# A helical minibinder against phosphopantothenoylcysteine decarboxylase

Target sequence: MVNILIGCTGSVATIKLPILVRTLTQKLSENSISVKIRIIVTEQAKHFFKETDISDDIDIFSDHDEWSTWKNRGDPVLHIELGKWADVFLIAPLDANSLGKISSGICDNLLTCTVRAWDMSKSLLFCPAMNTKMYIHPLTANQISTLISWGYREIPVTEKVLICGDAGAGAMAEVSTIVDTVESLILEKDIH

Starting binder: GGGDEEAERRAERRFKRLLRQLQRALAKVEESDGANAVELQLDFNTVEFKLTNAADIWLPLYYR

Backbone model:
């Protein structure tokens, strides 16, 4: 059993969350790897998917859940408990705003607090996703480099061909690429 | 400001319209049995690109 925590941020690519979850579960089961998935969404991410498109047995957490969970001294702190539970942390998509927060150490929501307290002996993978102008900005490369320098693993953006024949850089990696990378990491690290 | 409020409403309407278009495009890609898969994927990519640009404008205004 592998516990996978998925973080979703304010990128259009969050619309692919249901297929990411299904594909990840199916691919790992083909290698006899049982998975349990929990999801953290930022407030911005909520615009891009319907919770009804995610299997009922998968918990989805947002900032409200941290405040409602912690009511008394001694109650579990949600971002700490999620980090303890997770074997692997996958941030897909990682938008420009959240990349900036993480690289600077800002932890002002459930997702960024969970990242800030992440056990560095465990793997964190991140999938950048942003419009082309944001992606080519010099800050993006620097911030990605910072995360890589901490030992986090980048799954790089892809170019997508548009109906007019043009290509745009900055799209989140294909779901199949993300799933293959996570599977390879699990097998390499013998997390099973 | 009236002008600023109208610009925000226009950006919100554009964002919501593109989001509905993207949701429909994704459904078509997922339901495809391969006959139009390339064309449907190109259409999805195009709407995704447009929505990404619109979201980068609107989300900061909405959450400020």
């Amino acid at each position: 059993m592998v516990n996978i925590l998925i973080g979703c941020t304010g990128s259009v690519a969050t619309i692919k969350l249901p297929i990411l979850v299904r594909t990840l579960t199916q691919k790992l089961s083909e290698n006899s790897i049982s998975v349990k998935i929990r999801i953290i969404v930022t407030e911005q991410a909520k615009h891009f998917f319907k919770e009804t498109d995610i299997s009922d047995d998968i918990d989805i957490f947002s900032d409200h859940d941290e405040w409602s969970t912690w009511k008394n001294r001694g109650d579990p702190v949600l971002h700490i408990e999620l980090g303890k539970w997770a074997d692997v942390f996958l941030i897909a998509p990682l938008d420009a705003n959240s990349l900036g927060k993480i690289s600077s150490g800002i932890c002002d929501n459930l997702l960024t607090c969970t990242v800030r307290a992440w056990d560095m002996s465990k793997s964190l993978l991140f999938c950048p996703a942003m419009n082309t102008k944001m992606y080519i900005h010099p800050l993006t490369a620097n911030q990605i480099s910072t995360l890589i320098s901490w030992g986090y693993r980048e799954i790089p953006v892809t170019e997508k061909v548009l109906i007019c024949g043009d290509a745009g850089a900055g799209a989140m990696a294909e779901v199949s690429t993300i799933v293959d990378t996570v599977e390879s990491l699990i097998l390499e690290k013998d997390i099973h | 400001g009236g002008g600023d409020e109208e610009a925000e409403r226009r950006a919100e309407r554009r964002f919501k319209r593109l989001l509905r278009q993207l949701q429909r495009a994704l459904a078509k890609v997922e339901e495809s049995d391969g006959a139009n898969a390339v064309e449907l994927q190109l259409d999805f990519n195009t709407v995704e690109f447009k929505l990404t640009n619109a979201a980068d404008i609107w989300l900061p205004l909405y959450y400020r």

The target is phosphopantothenoylcysteine decarboxylase, an enzyme of coenzyme A biosynthesis. Its site combines a helical surface (including V12, I15, Q44, H47 and F48), a strand from K160 to L162, and loops bearing G10, S11, N131 and I163. The 64-residue binder meets it with two helices, the second supplying most of the contacts. All structures and binding outcomes described here come from computation, not experiment.

## 1. D56->N and Y63->N

With D56->N and Y63->N, predicted binding deteriorates relative to the starting design. Both positions lie in the binder's second helix. D56 hydrogen-bonds to target N131 and touches M134, while binder Y63 lies against target E43, Q44 and H47, hydrogen-bonding to H47 and the E43 backbone. The mutations remove a charge and an aromatic ring, but the variant cannot be placed reliably on the target, and neither can be blamed alone. The starting design stays.

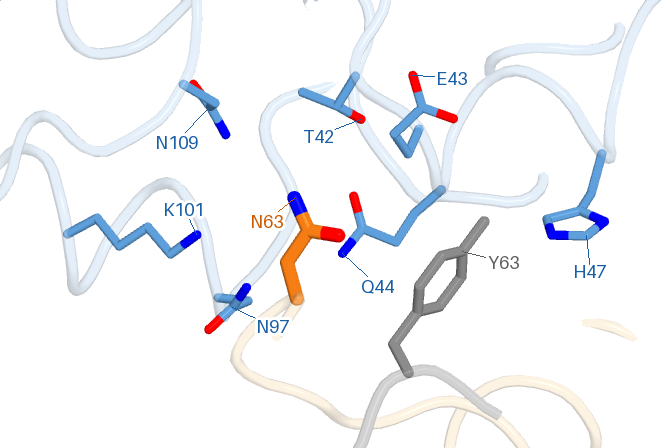
Y63->N laid onto the earlier pose near target E43, Q44 and H47, with the old side chain gray, the new one orange and target residues blue. In every panel, a dashed line is a polar contact in that particular model; the text counts only contacts that most of the models share.

## 2. F49->A

With F49->A included, the binder is expected to outbind the starting design by a wide margin. This second-helix position touches target L162 as either residue. Elsewhere, binder Q23 gains contact with target I15, and binder D56 stops resting against target N131 and M134. A methyl group is enough to reach L162, so the phenyl ring may be excess bulk that hinders the seating of the helix. A49 is carried forward.

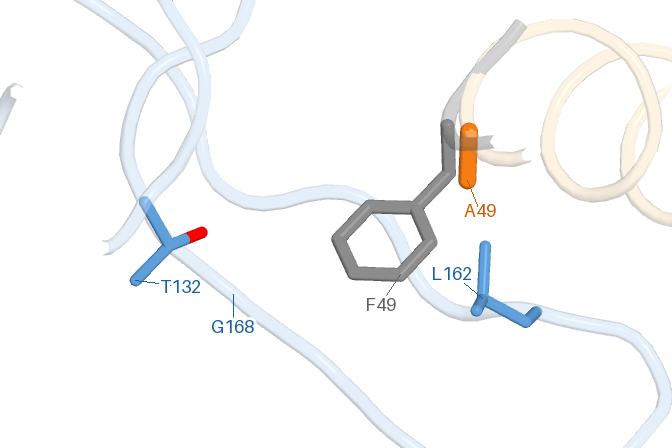
F49->A beside target T132, L162 and G168.

## 3. F44->Y and A55->K

The variant carrying F44->Y and A55->K is predicted to engage the target far more strongly than the best design so far. In the second helix, Y44 lies against target K16 as the phenylalanine did. Binder K55 keeps alanine's contact with target F48 and also reaches V12, plausibly because lysine's long hydrocarbon stem suits these nonpolar neighbors. The added contact is suggestive, but the gain belongs to the pair, and both mutations are kept.

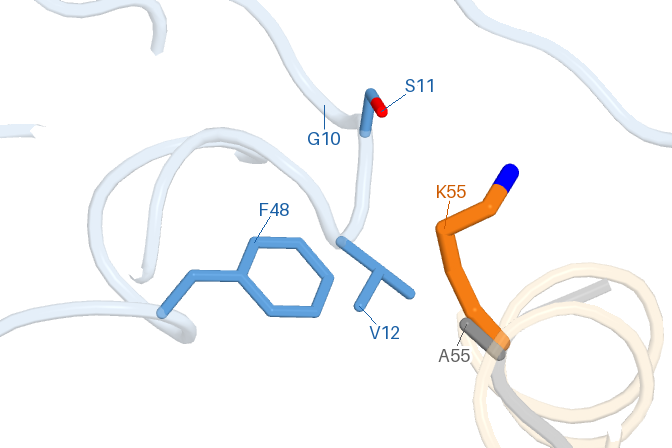
A55->K among target G10, S11, V12 and F48.

## 4. L42->I

For L42->I, computed binding remains about level with the best design so far. Early in the second helix, leucine touches target V161 and I163, whereas isoleucine touches L162 and I163. Moving the branch point appears to trade one hydrophobic contact for a comparable one. L42 stays.

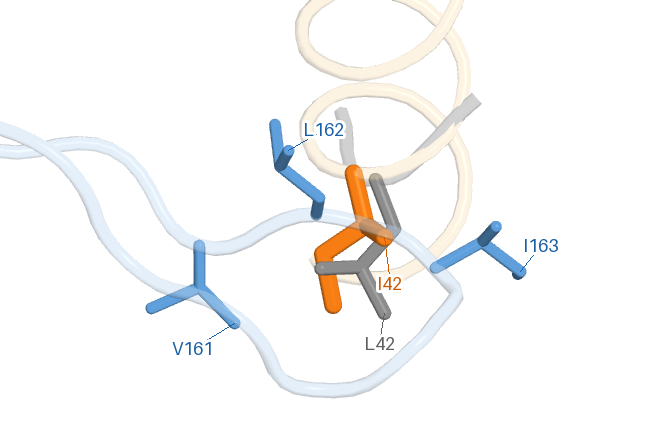
L42->I beside target V161, L162 and I163.

## 5. A49->F and L59->F

A binder that includes A49->F and L59->F is expected to fall far short of the best design so far. The restored ring at 49 touches target G168 as well as L162, and the binder shifts. F59 finds no stable partner, although L59 lay against target Q44, H47 and F48. Binder N53 moves its hydrogen bonding from target N131 to T132, and binder F15 and K55 lose target H47 and F48, respectively. Step 2 casts suspicion on F49, though this pair cannot separate the two effects. The variant is dropped.

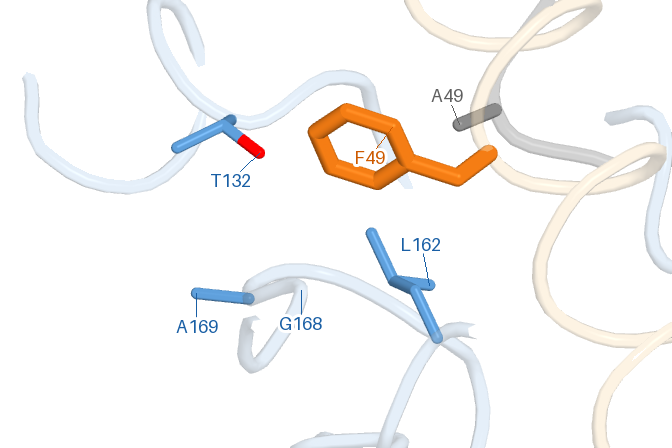
A49->F near target T132, L162, G168 and A169.

## 6. N45->L

The N45->L variant's modelled engagement fades sharply against the best design so far. N45, in the second helix, rests on target K160 and hydrogen-bonds to the backbone of V161. Leucine touches target T158, K160 and V161, but its side chain cannot make that bond. The binder moves, losing both the hydrogen bond from its T46 to target I163 and the salt bridge from its E48 to target K160. Asparagine probably holds the helix in register with the strand, and it is retained.

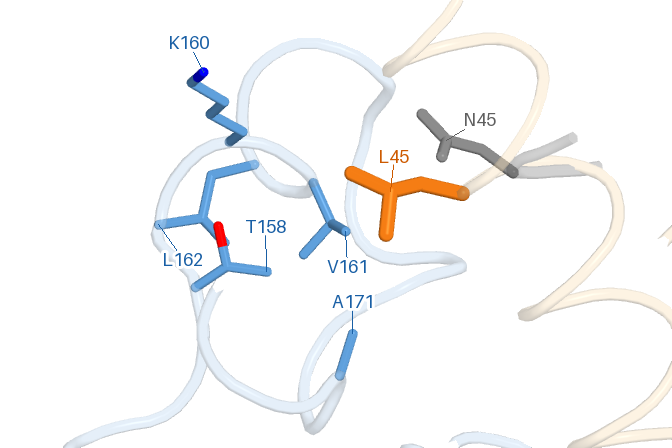
N45->L alongside target T158, K160, V161 and L162.

## 7. L59->F

With L59->F alone, predicted binding improves on the best design so far. Phenylalanine keeps leucine's contacts with target Q44, H47 and F48 and adds G10, while binder K55 gains target S11. Binder Y63 gives up its packing and backbone hydrogen bond at target E43, evidently an affordable loss. The broad ring seems to fill this partly aromatic patch better, which suggests that the setback in step 5 depended on F49. F59 is carried forward.

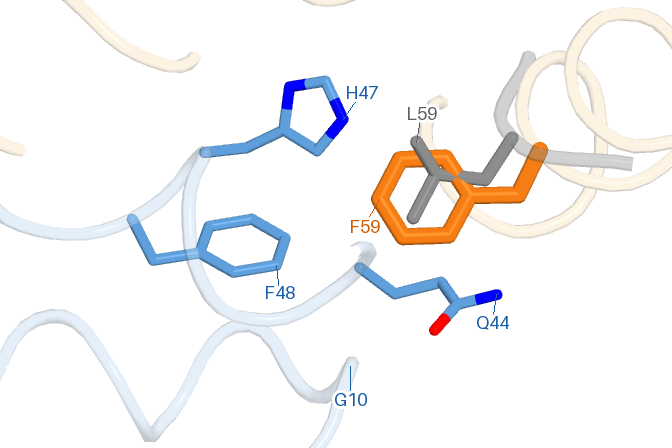
L59->F among target G10, Q44, H47 and F48.

## 8. K55->Y

As long as it carries K55->Y, the binder is expected to underperform the best design so far. Lysine by now lies against target G10, S11 and F48, of which tyrosine keeps only F48. One helical turn away, binder F59 loses target G10, H47 and F48, and a hydrogen bond gained between binder D56 and target N131 does not compensate. The rigid ring may compete with F59 for space that a flexible chain can share. K55 stays.

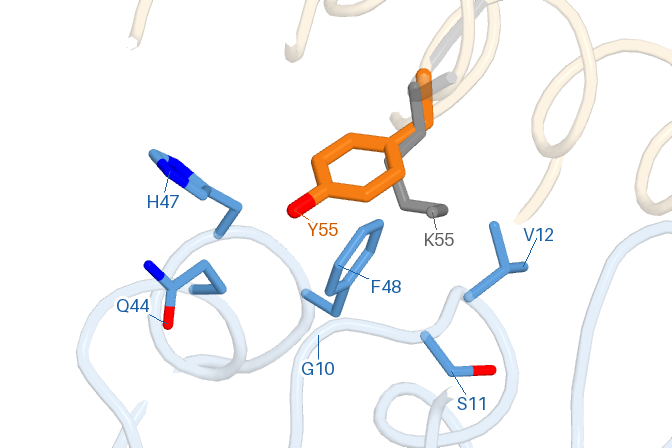
K55->Y near target G10, S11, H47 and F48.

## 9. L19->T and Q23->F

The variant with L19->T and Q23->F is predicted to engage far more weakly than the best design so far. Both positions are in the first helix, where L19 only grazes target H47 and F48, and binder Q23 just brushes target I15. No dependable bound arrangement emerges, so contacts cannot explain the loss. Threonine's lower helix propensity or the bulk of the new ring could contribute. Neither mutation is kept.

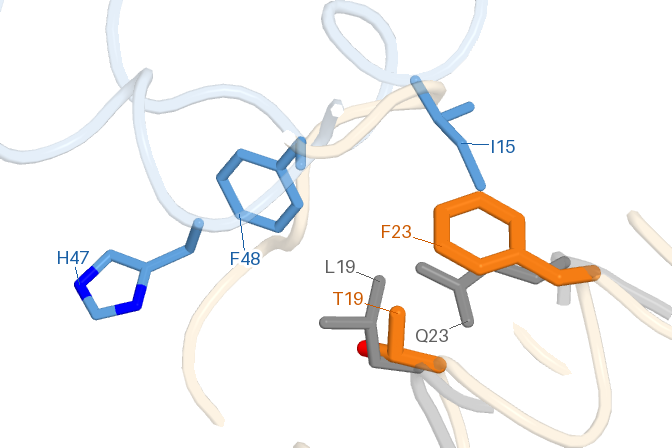
L19->T and Q23->F laid onto the earlier pose near target I15, H47 and F48.

## 10. L51->V and Y63->R

For L51->V with Y63->R, computed binding declines relative to the best design so far. The shorter valine preserves the second helix's contact with target V12. Arginine, however, finds no lasting partner, whereas Y63 touched target Q44 and hydrogen-bonded to H47. New contacts elsewhere, including binder L19 with target F48, do not offset the change. Losing the tyrosine is the likelier cause, although it is not tested alone. Both mutations are discarded.

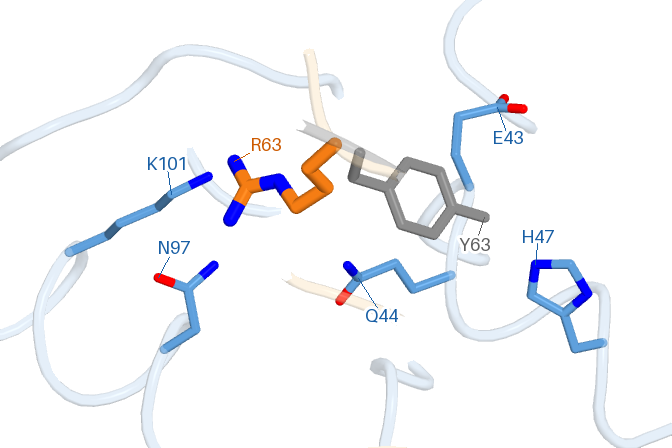
Y63->R near target E43, Q44 and H47.

## 11. A49->Y

With A49->Y in place, the binder is expected to trail the best design so far by a large margin. Tyrosine extends beyond target L162 to G168 and the binder is displaced, much as in step 5. Binder N53 again exchanges its hydrogen bond to target N131 for one to the T132 backbone, and binder K55 loses target S11 and F48. A large ring here appears to lever the helix away from its other partners. A49 stays.

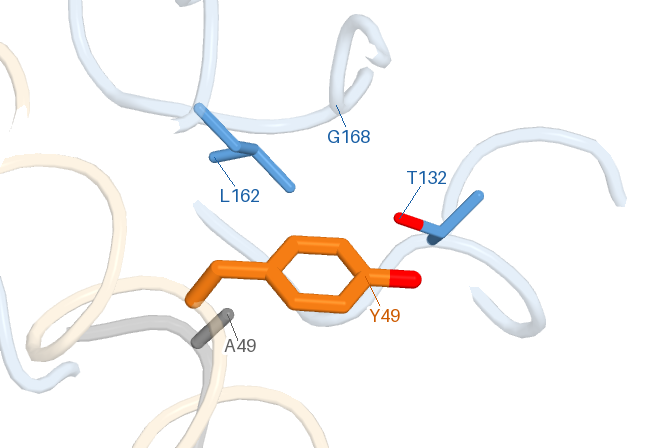
A49->Y beside target T132, L162 and G168.

## 12. T46->F

The T46->F variant's predicted engagement drops far below that of the best design so far. Threonine, in the second helix, both touches target I163 and hydrogen-bonds to its backbone, while phenylalanine offers only the packing. Binder L42 also loses target I163, and binder N53 and K55 lose their links to target N131 and S11. As at position 45, added hydrophobic surface seems a poor substitute for a bond to the target's backbone. T46 is retained.

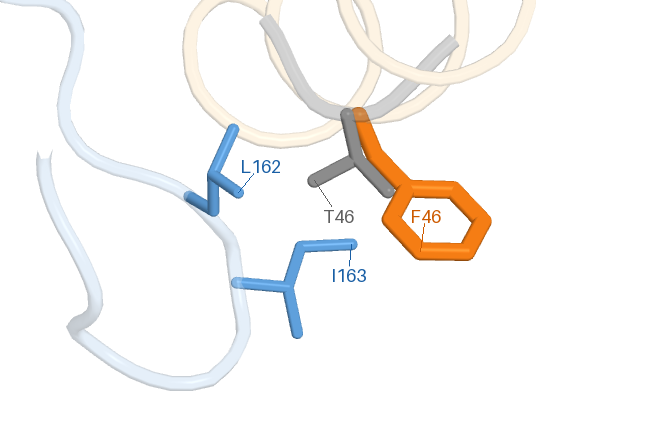
T46->F beside target L162 and I163.

## 13. A49->H

With A49->H, modelled binding is essentially unchanged from the best design so far. Like alanine, histidine touches only target L162, and the other contacts persist. Its smaller, more polar ring apparently fits where those of phenylalanine and tyrosine do not, so the position has some room to spare. Filling it brings no clear benefit, and A49 stays.

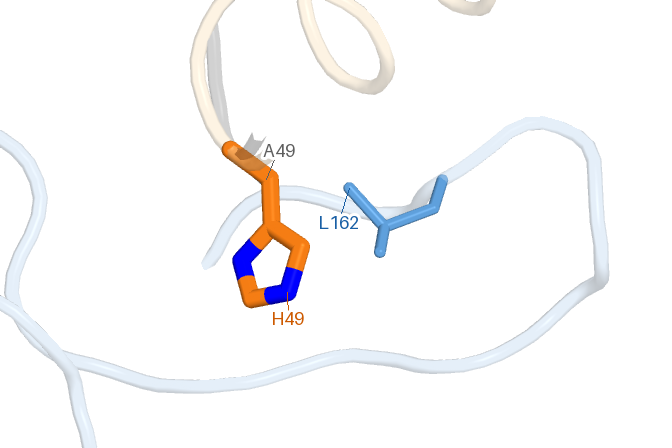
A49->H next to target L162.

## 14. A7->E

A binder that includes A7->E is expected to track the best design so far closely. This first-helix position makes no persistent target contact as either residue, which probably explains why the added charge matters little. Binder K55 loses target S11 and binder F59 loses target G10, suggesting that these two contacts are not decisive in themselves. A7 stays.

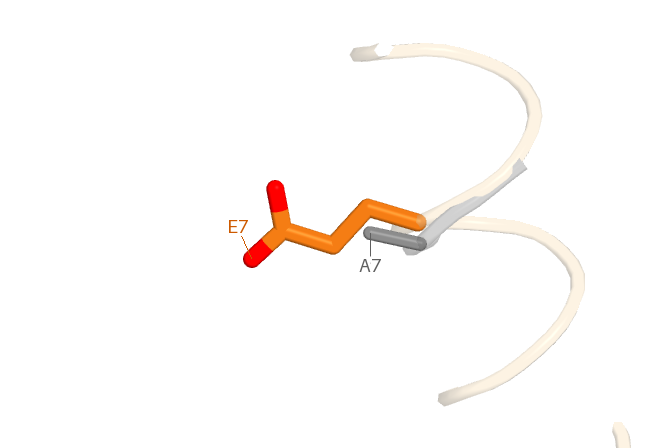
A7->E, with no target residue near enough to be drawn.

## 15. T52->L

The T52->L variant's computed engagement weakens compared with the best design so far. Midway along the second helix, threonine rests against target N131, and leucine keeps that contact while adding V12. However, neighboring binder N53 loses its hydrogen bond to target N131, and binder L42 and K55 lose target I163 and S11. The larger, nonpolar side chain may disturb the polar fit around N131. T52 is retained.

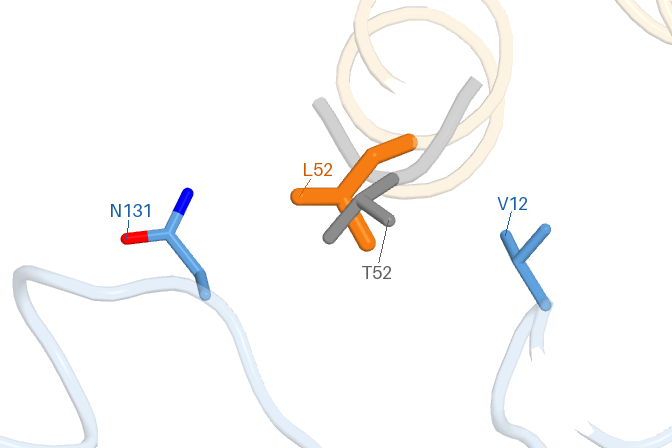
T52->L with target V12 and N131.

## 16. L26->K

For L26->K, predicted binding deteriorates relative to the best design so far. From the first helix, leucine covers target I15 and I19. Lysine keeps only I15, and binder E30 loses its contact with target I19 as well. The two isoleucines form a nonpolar patch that presumably suits a branched hydrocarbon better than a chain with a charged tip. L26 stays.

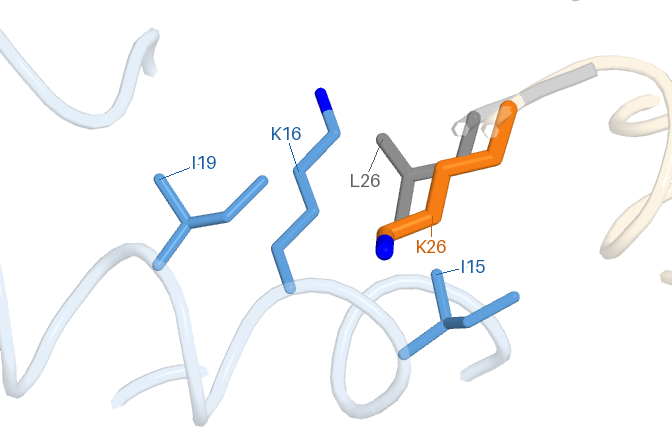
L26->K near target I15, K16 and I19.

## 17. F59->D and Y63->Q

With both F59->D and Y63->Q, the binder is expected to bind far less well than the best design so far. Aspartate hydrogen-bonds to target Q44 but gives up the ring's packing against G10, Q44, H47 and F48. Binder Q63 merely skims target Q44 and lacks tyrosine's hydrogen bond to H47. The new polar bond apparently cannot replace two aromatic surfaces, though each mutation's share is unknown. Neither is kept.

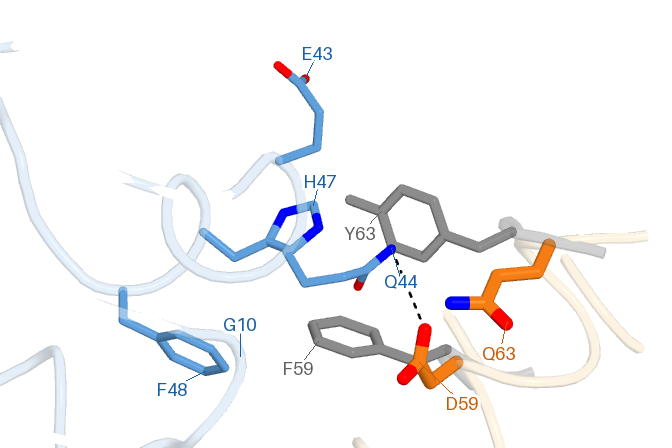
F59->D and Y63->Q near target G10, Q44, H47 and F48.

## The resulting design and the target's preferences

The best design overall is that of step 7, which carries F44->Y, F49->A, A55->K and L59->F. Its interface is modelled with confidence, and it is predicted to bind far better than the starting design.

Final binder: GGGDEEAERRAERRFKRLLRQLQRALAKVEESDGANAVELQLDYNTVEAKLTNAKDIWFPLYYR

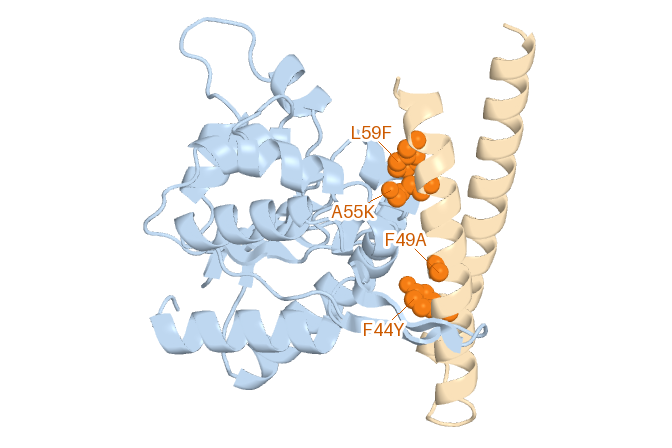
The whole final complex, with the target pale blue, the binder pale orange and side chains that differ from the start as orange spheres.

Along the target's strand and the adjoining loop, the predictions favor short polar side chains that bond to the backbone: binder N45 to target V161, and binder T46 to target I163. They are flanked by a branched hydrophobic residue at binder position 42 and a salt bridge from binder E48 to target K160. Binder position 49 does well as alanine and tolerates histidine, while T52 and N53 give target N131 polar company.

On the helical surface, the predictions favor aromatic residues around target Q44, H47 and F48, most clearly binder F59, accompanied by Y63 and the untested F15 and W58. Flexible lysine suits binder position 55 better than tyrosine, although its original gain is shared with Y44. Leucine at binder position 26 covers target I15 and I19.

The changes to avoid, on these predictions, are phenylalanine or tyrosine at binder position 49, hydrophobic replacements at 45, 46 and 52, lysine at 26, and the joint loss of the rings at 59 and 63. A larger side chain appears to help only where it leaves the rest of the helix well seated.